# A nanobody against Peptidase E

Peptidase E, here from Pseudomonadota, is a serine peptidase that cleaves dipeptides beginning with aspartate. The site in this case comprised a helix, the loop leading into it, and neighbouring loops rich in acidic residues.

Target sequence: MRLYLSSYRLGSHKDRVLELLQGGRRAAIIENALDYIPDEARRKYQATVYDPKGEFSNLGIAAESLDLKHYFGDPDGLETTLDKFDLVWVLGGNSFLLRRAMKQSGFDHVIARLLRDDAIVYGGFSAGAVVMAPTLKGIDLMDDPEQLAADYDPEIVWEGLGIVDFSIVPHYRSDHSERETAENAVRFFEQSAMPFRAISDGEVIVVKDGTITLLPISALSSQVSEN

Starting nanobody sequence: QVQLQESGGGLVQAGGSLRLSCAASGRDIRTSLMAWFRQTPGKEREFVAAIIPKEGITLYADSVKGRLTISRGNAKNTVSLQMNVLKPDDTAVYYCAAVPSTTPSTDLYWGQGTQVTVSS

Backbone model:
């Protein structure tokens, strides 16, 4: 199992993605956490705010979009498509909306199988990391659990993918609009005695060969350039 | 369930400024995507600006970038559009909009609109 779970975008450890890929060069970009954004605003977001295809191209990774909505009710078609890729990169947005997309497409079952077989790397940030937990309980302090979009099932999916056995709180003590809600989520997990890990923007949780490693923010630019 | 009320429109000379405000009721909009659109007679509504609750990101149409600024308003549960260096082409009805969270639709909730008229 190979995971790259970031607080914000690729964080400060881009070269670790290449190490996890072990020579793989094809990525699927999953943006369904952003499906609540109207089309015009979403096109502008993709053009001016975050370009994951360009980011991966600079790493020598060919990335293409994979819209889980095309696979609602078609888990076998999704599995066939995912066999073409070495990496999934799952964007941030609304964690509950993303989790619904994963259920309705069967991605939750397909990815769990592919990860057990060590057939793919799972990468994601913010919502894309959060959904790997056993439950989304507590994340409703950060994301609206009732957020919907066209063709989505309105029933809230509280169960996470359960790929890791702890909850993840992104944007913890970061220069980010969710800084306050991240503090609230941490307080909830502490008071409920639920296992969790809080990560700041720039930090990454890497899972490889049964080992879970927190990669702190790189303090030195010369260290980043040497890797 | 959300109700939106725009204010601050009016007549202004070219090069002037206006500040539009949108007050929301029926729901807390801090967790909602909020947007401004505008419409001239005989044309479709045109995207102007949006503010995304996640990451605090603001987005602008190319025609208004650098002149218009969307922000959370000073009053609770408001969104504002600061309009500077106004041009006659900015003359339109301006609509505040919110993304619904409780329906299976991407249709926006709309305010009634406020008229902005820029004289040359």
């Amino acid at each position: 199992m190979r995971l790259y779970l970031s607080s914000y975008r690729l964080g400060s450890h881009k070269d670790r993605v290449l190490e996890l890929l072990q020579g793989g060069r094809r990525a699927a970009i999953i943006e369904n956490a952003l499906d609540y954004i109207p089309d015009e605003a979403r096109r502008k977001y993709q053009a001016t705010v975050y370009d994951p295809k360009g980011e991966f191209s600079n790493l020598g990774i060919a990335a293409e979009s994979l819209d889980l909505k095309h696979y609602f009710g078609d888990p076998d078609g999704l599995e066939t498509t995912l066999d073409k890729f070495d990496l999934v990169w799952v964007l941030g947005g609304n964690s509950f909306l993303l989790r619904r997309a994963m259920k309705q497409s069967g991605f939750d079952h397909v990815i769990a199988r592919l990860l057990r077989d060590d057939a793919i790397v799972y990468g994601g940030f913010s919502a894309g990391a959060v959904v790997m937990a056993p439950t989304l309980k507590g994340i409703d302090l950060m994301d609206d659990p009732e957020q919907l979009a066209a063709d989505y099932d309105p029933e809230i999916v509280w169960e996470g993918l359960g790929i890791v056995d702890f909850s993840i709180v992104p944007h913890y003590r970061s220069d980010h609009s969710e800084r306050e809600t991240a503090e609230n989520a941490v307080r909830f997990f502490e008071q409920s005695a639920m296992p969790f890990r809080a990560i700041s923007d720039g930090e990454v949780i890497v899972v490889k060969d049964g080992t879970i490693t927190l990669l702190p923010i790189s303090a030195l630019s010369s260290q980043v350039s040497e890797n | 369930q959300v109700q939106l009320q725009e204010s601050g429109g009016g007549l202004v000379q070219a090069g002037g400024s206006l500040r539009l405000s949108c007050a929301a009721s029926g729901r807390d909009i801090r967790t909602s995507l909020m947007a401004w659109f505008r419409q001239t007679p005989g044309k479709e509504r045109e995207f102007v600006a949006a503010i995304i609750p996640k990451e605090g990101i603001t987005l602008y149409a190319d025609s208004v970038k650098g002149r218009l600024t969307i922000s959370r308003g000073n009053a609770k549960n408001t969104v504002s559009l600061q309009m500077n260096v106004l041009k006659p082409d900015d003359t339109a009805v301006y609509y505040c909009a919110a993304v619904p969270s409780t329906t299976p639709s991407t249709d926006l909730y709309w305010g009634q609109g406020t008229q902005v008229t820029v004289s040359s």

All structures and binding effects described here were computed, and none was measured. Residues are numbered sequentially along each chain, not by an antibody scheme.

In the starting model, the nanobody's framework lay along the target helix at E40, A41, K44 and Y45. CDR1 met target I37 and P38, CDR2 reached from the helix to target D143, S177 and E178, and CDR3 touched target P38, Q147 and L148.

## The patch around target P38

The mutation L108T, in CDR3, had a negative predicted effect. Binder L108 had rested against target P38, whereas the threonine mutant could not be placed reliably on the target. A shorter, more polar side chain may have covered the proline ring less well. The starting design was kept.

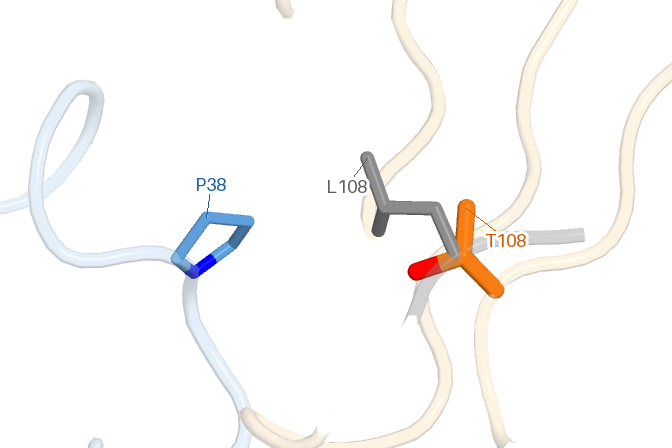
Binder mutation L108T beside target P38, with the old side chain in gray, the new one in orange and the target in blue. Only one of the repeated predictions is pictured each time, with dashes for its possible hydrogen bonds; the text follows the consensus of the predictions, so the two can differ.

A mutant combining L33M in CDR1 with S101F in CDR3 was inferior by the score to the starting design. Binder L33 had touched target I37 and P38, while binder S101 had lain against target Q147 and shared a backbone hydrogen bond with L148. The mutant gave no dependable model of the complex, so neither mutation could be singled out, and both were dropped.

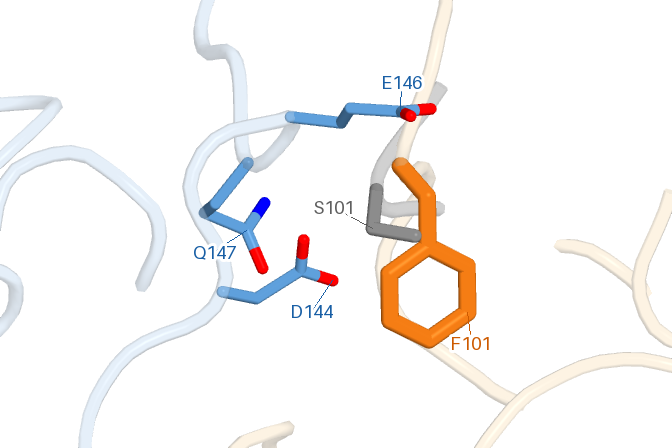
Binder mutation S101F with target D144, E146 and Q147.

With L33F alone, predicted affinity was higher. The phenylalanine kept the contacts with target I37 and P38 and extended them to Y36 and A41. Its broad ring probably covered this largely nonpolar patch more fully, outweighing the loss of binder F47's contact with target A41 and of binder E55's backbone hydrogen bond to target S177. This mutant became the best design so far.

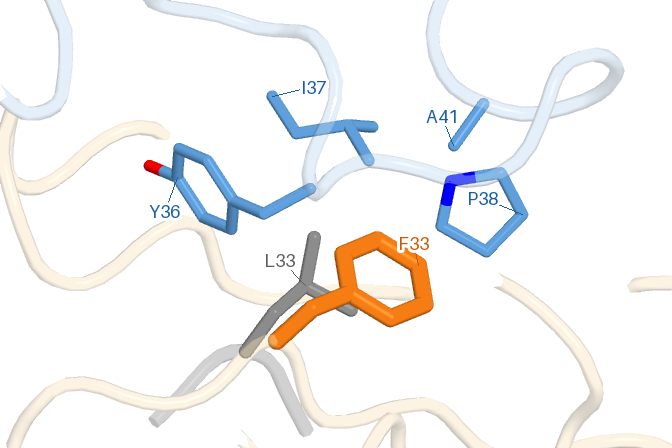
Binder mutation L33F with target Y36, I37, P38 and A41.

## The loops bearing target D143, D144 and E178

Adding S101N and T103Q in CDR3 gave a mutant predicted to bind more tightly. Like the serine in the preceding design, binder N101 hydrogen-bonded to target D144, lay against Q147 and paired with the backbone of L148. It also gained a backbone hydrogen bond to target Q147, and binder T106 came against target P38. Binder residue 103 only grazed target L148 and A149, before and after. The contacts pointed toward the asparagine, but neither mutation was tested alone. Both were carried forward.

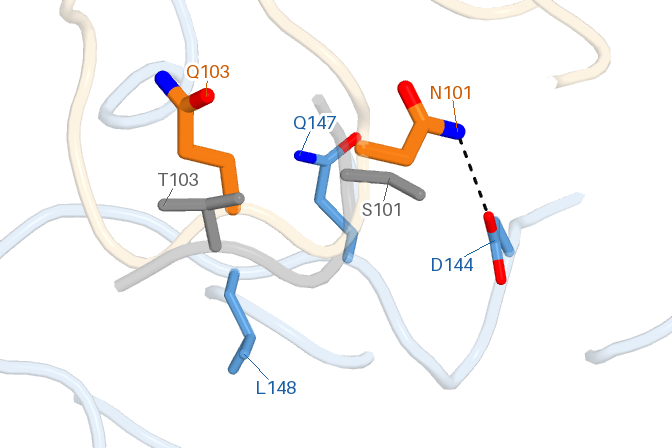
Binder mutations S101N and T103Q with target D144, Q147 and L148.

The CDR2 mutation K54R lowered predicted affinity. The lysine had formed salt bridges with target D143 and E178 and a hydrogen bond to the backbone of M142. Arginine preserved most of this, but lost the bridge to E178, and its backbone hydrogen bond moved from target S177 to H176. Positive charge alone was apparently insufficient, and lysine's compact ammonium group may have fitted better between the carboxylates. Lysine was retained.

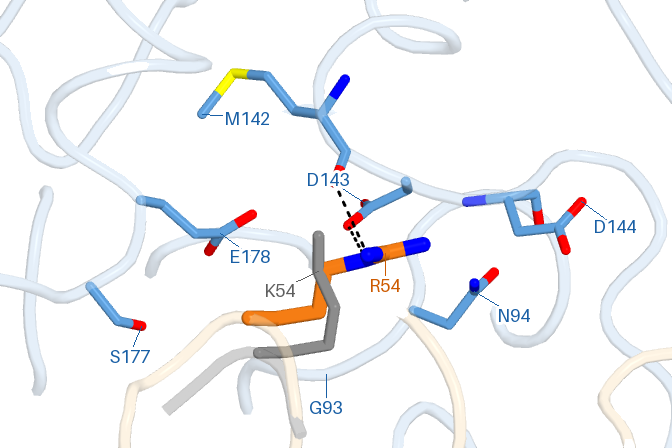
Binder mutation K54R among target residues including M142, D143, S177 and E178.

## The rim near target A149 and S177

The predicted effect of S105V, in CDR3, was strongly negative. The serine had made only glancing contact with target A149 and A150. Valine settled against target L148 and A149, and binder Q103 also met L148. However, binder N101 lost its backbone hydrogen bonds with target Q147 and L148, and binder T106 left target Y36. The added packing seemed to come at the cost of the loop's alignment.

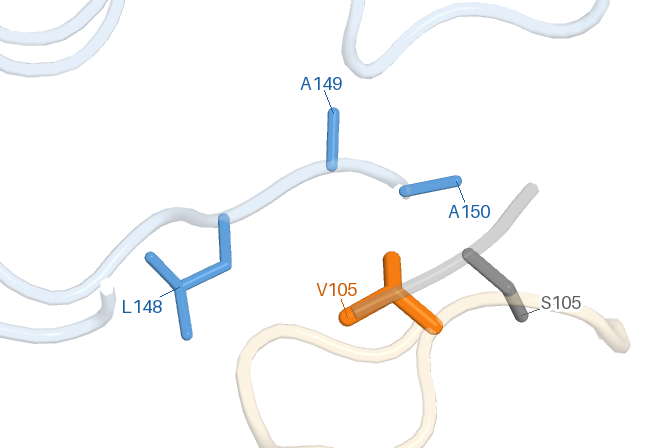
Binder mutation S105V with target L148, A149 and A150.

S105I, at the same position, was far inferior by the score to the best design so far. Isoleucine found no lasting partner on the target, and binder N101 and T106 lost the same contacts as with valine. Both side chains branch close to the backbone, which may have disfavoured the loop shape that serine allowed.

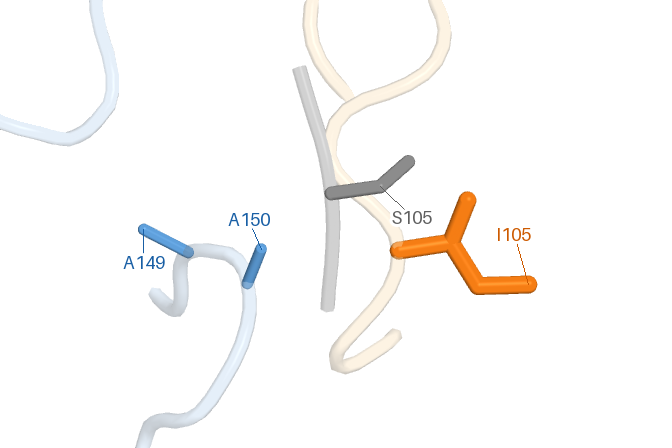
Binder mutation S105I with target A149 and A150.

In CDR2, G56N left predicted affinity essentially unchanged. The glycine had only brushed target S177, whereas the asparagine mutant made a backbone hydrogen bond to it. A polar bond at the rim often just replaces one to water, which could explain the lack of benefit. The mutation was not adopted.

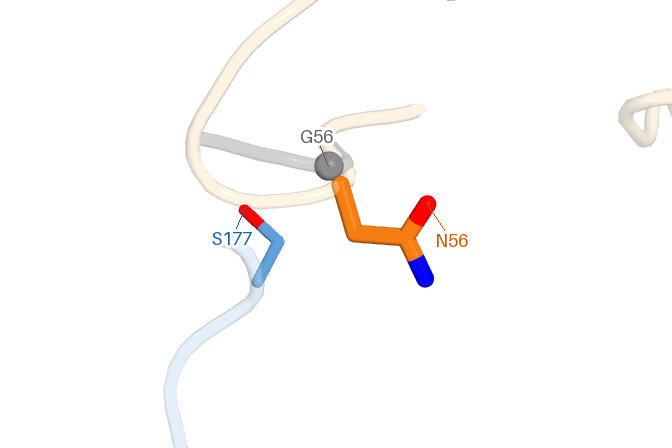
Binder mutation G56N beside target S177.

Back in CDR3, the S105R mutant was predicted to bind much more weakly. Where serine had sat near target A149 and A150, arginine reached across to Y36 and I37, hydrogen-bonded to the backbones of D35 and I37, and formed a salt bridge with D39. This also put it near the like charge of target R42. Binder F47 gained contact with target K44, but binder Y60 lost its backbone hydrogen bond to that residue, and binder I52 and N101 lost their packing against target Y45 and Q147, respectively. All the replacements for S105 were larger and disturbed contacts elsewhere, suggesting that its small size mattered. Serine stayed.

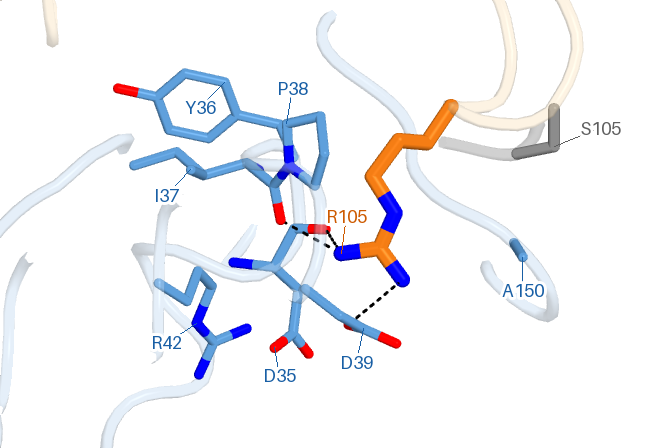
Binder mutation S105R among target residues including D35, Y36, I37, D39 and R42.

## The CDR2 and CDR1 surface

E55Y, in CDR2, had a positive predicted effect. The glutamate had hydrogen-bonded to target Y45. Tyrosine instead bonded to the backbones of target G93 and N94 and lay against G93 and E178. Binder I52 lost contact with target Y45, while binder R30 in CDR1 gained salt bridges with target D144 and E146. A neutral ring with a polar tip probably suited these acidic surroundings better than a carboxylate. This mutant became the best design so far.

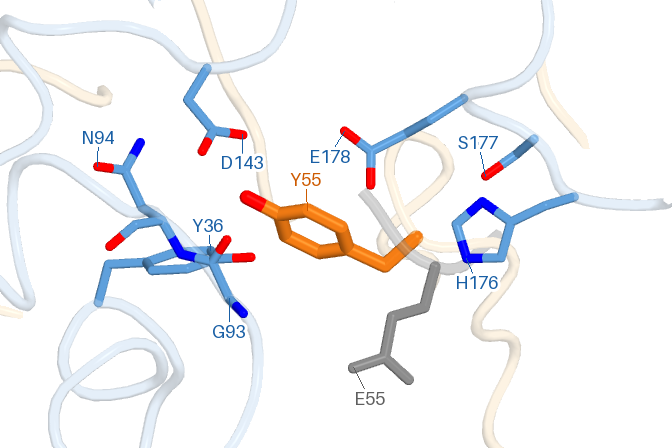
Binder mutation E55Y among target residues including G93, N94 and E178.

Together, the CDR2 mutations K54T and I57W were about level with that design by the score. Threonine gave up the lysine's salt bridges and made a backbone-to-backbone hydrogen bond with target E178. Tryptophan kept the isoleucine's contact with target Y45 and spread to I37 and A41. Binder T31, Y55 and P100 gained hydrogen bonds to target Y36, D143 and Q147, respectively, but binder R30 lost its salt bridges. Gains and losses may have cancelled, though the separate effects were unknown. Neither mutation was kept.

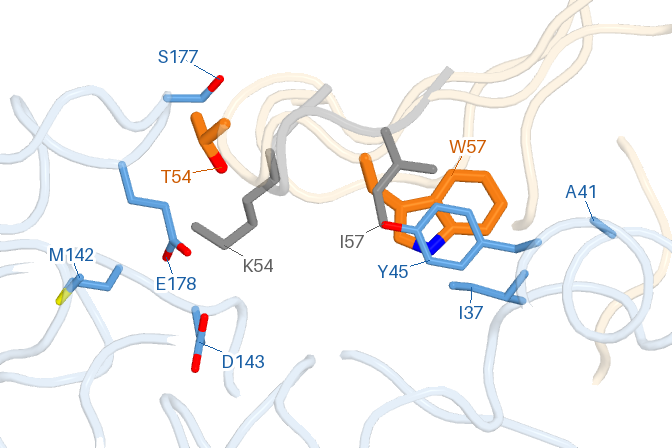
Binder mutations K54T and I57W among target residues including I37, A41, Y45, D143 and E178.

For the single mutation K54N, predicted affinity was much lower. Of the lysine's contacts, asparagine retained only the hydrogen bond to the backbone of target M142, and binder R30 lost its hold on target D144 and E146. A short, neutral amide presumably could not replace the charge between target D143 and E178, and unlike the threonine double mutant, this one gained nothing in compensation.

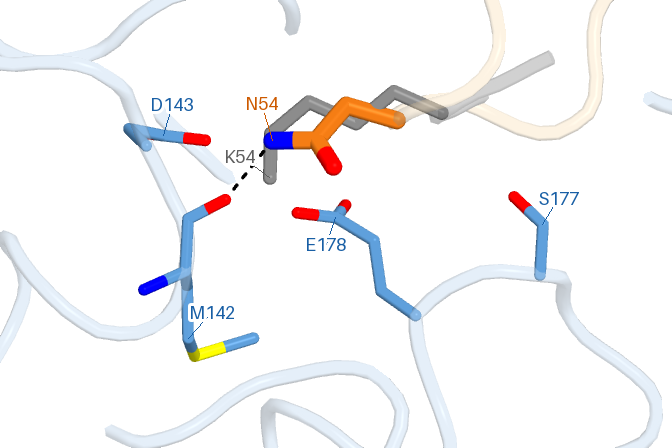
Binder mutation K54N with target M142, D143, S177 and E178.

F33K, in CDR1, had a large negative predicted effect. The phenylalanine had covered target I37, P38 and A41, and with lysine no trustworthy arrangement of the complex emerged. A likely reason was the cost of burying a charge against nonpolar side chains.

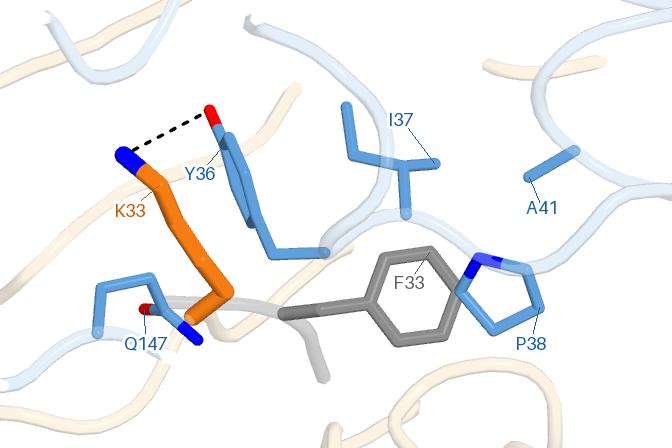
Binder mutation F33K among target residues including Y36, I37, P38 and A41.

The CDR2 mutant Y55D was predicted to bind far more weakly than the best design so far. Aspartate lost the tyrosine's contacts with target G93, N94 and E178 and made only a backbone hydrogen bond to S177. Binder P53 gained contact with target Y36, but binder R30 again lost its salt bridges. Like the original glutamate, aspartate probably brought an unfavourable charge to an acidic region, and it lacked the tyrosine's reach.

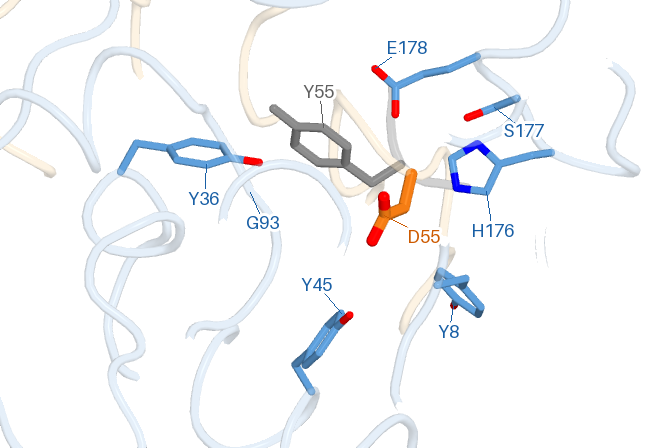
Binder mutation Y55D among target residues including G93, S177 and E178.

## The interface as a whole

The best design overall carried L33F, E55Y, S101N and T103Q, and was far superior by the score to the starting nanobody.

Final sequence: QVQLQESGGGLVQAGGSLRLSCAASGRDIRTSFMAWFRQTPGKEREFVAAIIPKYGITLYADSVKGRLTISRGNAKNTVSLQMNVLKPDDTAVYYCAAVPNTQPSTDLYWGQGTQVTVSS

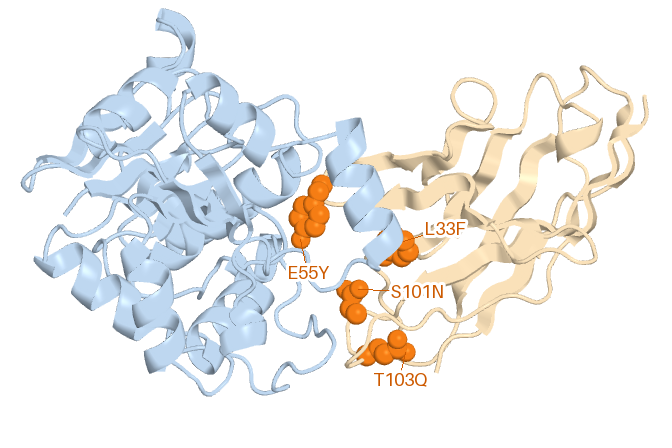
The whole final complex, with the target in pale blue, the binder in pale orange and the side chains that differ from the start as orange spheres.

The predictions favoured nonpolar cover for target I37, P38 and A41, with phenylalanine at binder position 33. They also preferred leucine to threonine at binder position 108, although its contact with target P38 was absent from the final model. Toward the acidic loops, they favoured a binder with lysine at 54 between target D143 and E178, tyrosine at 55 reaching the backbone of target G93 and N94, and asparagine at 101, tested only alongside glutamine at 103, against target D144, Q147 and L148. Binder R30 added salt bridges, and binder L59, Y60 and D62 met the helix around target K44, but these positions were never varied.

The changes to avoid in the binder, by the same predictions, were lysine at 33, an acid at 55, arginine or asparagine at 54, and bulk at 105. New local contacts were generally a poor trade when they cost salt bridges or backbone hydrogen bonds at the target's acidic loops.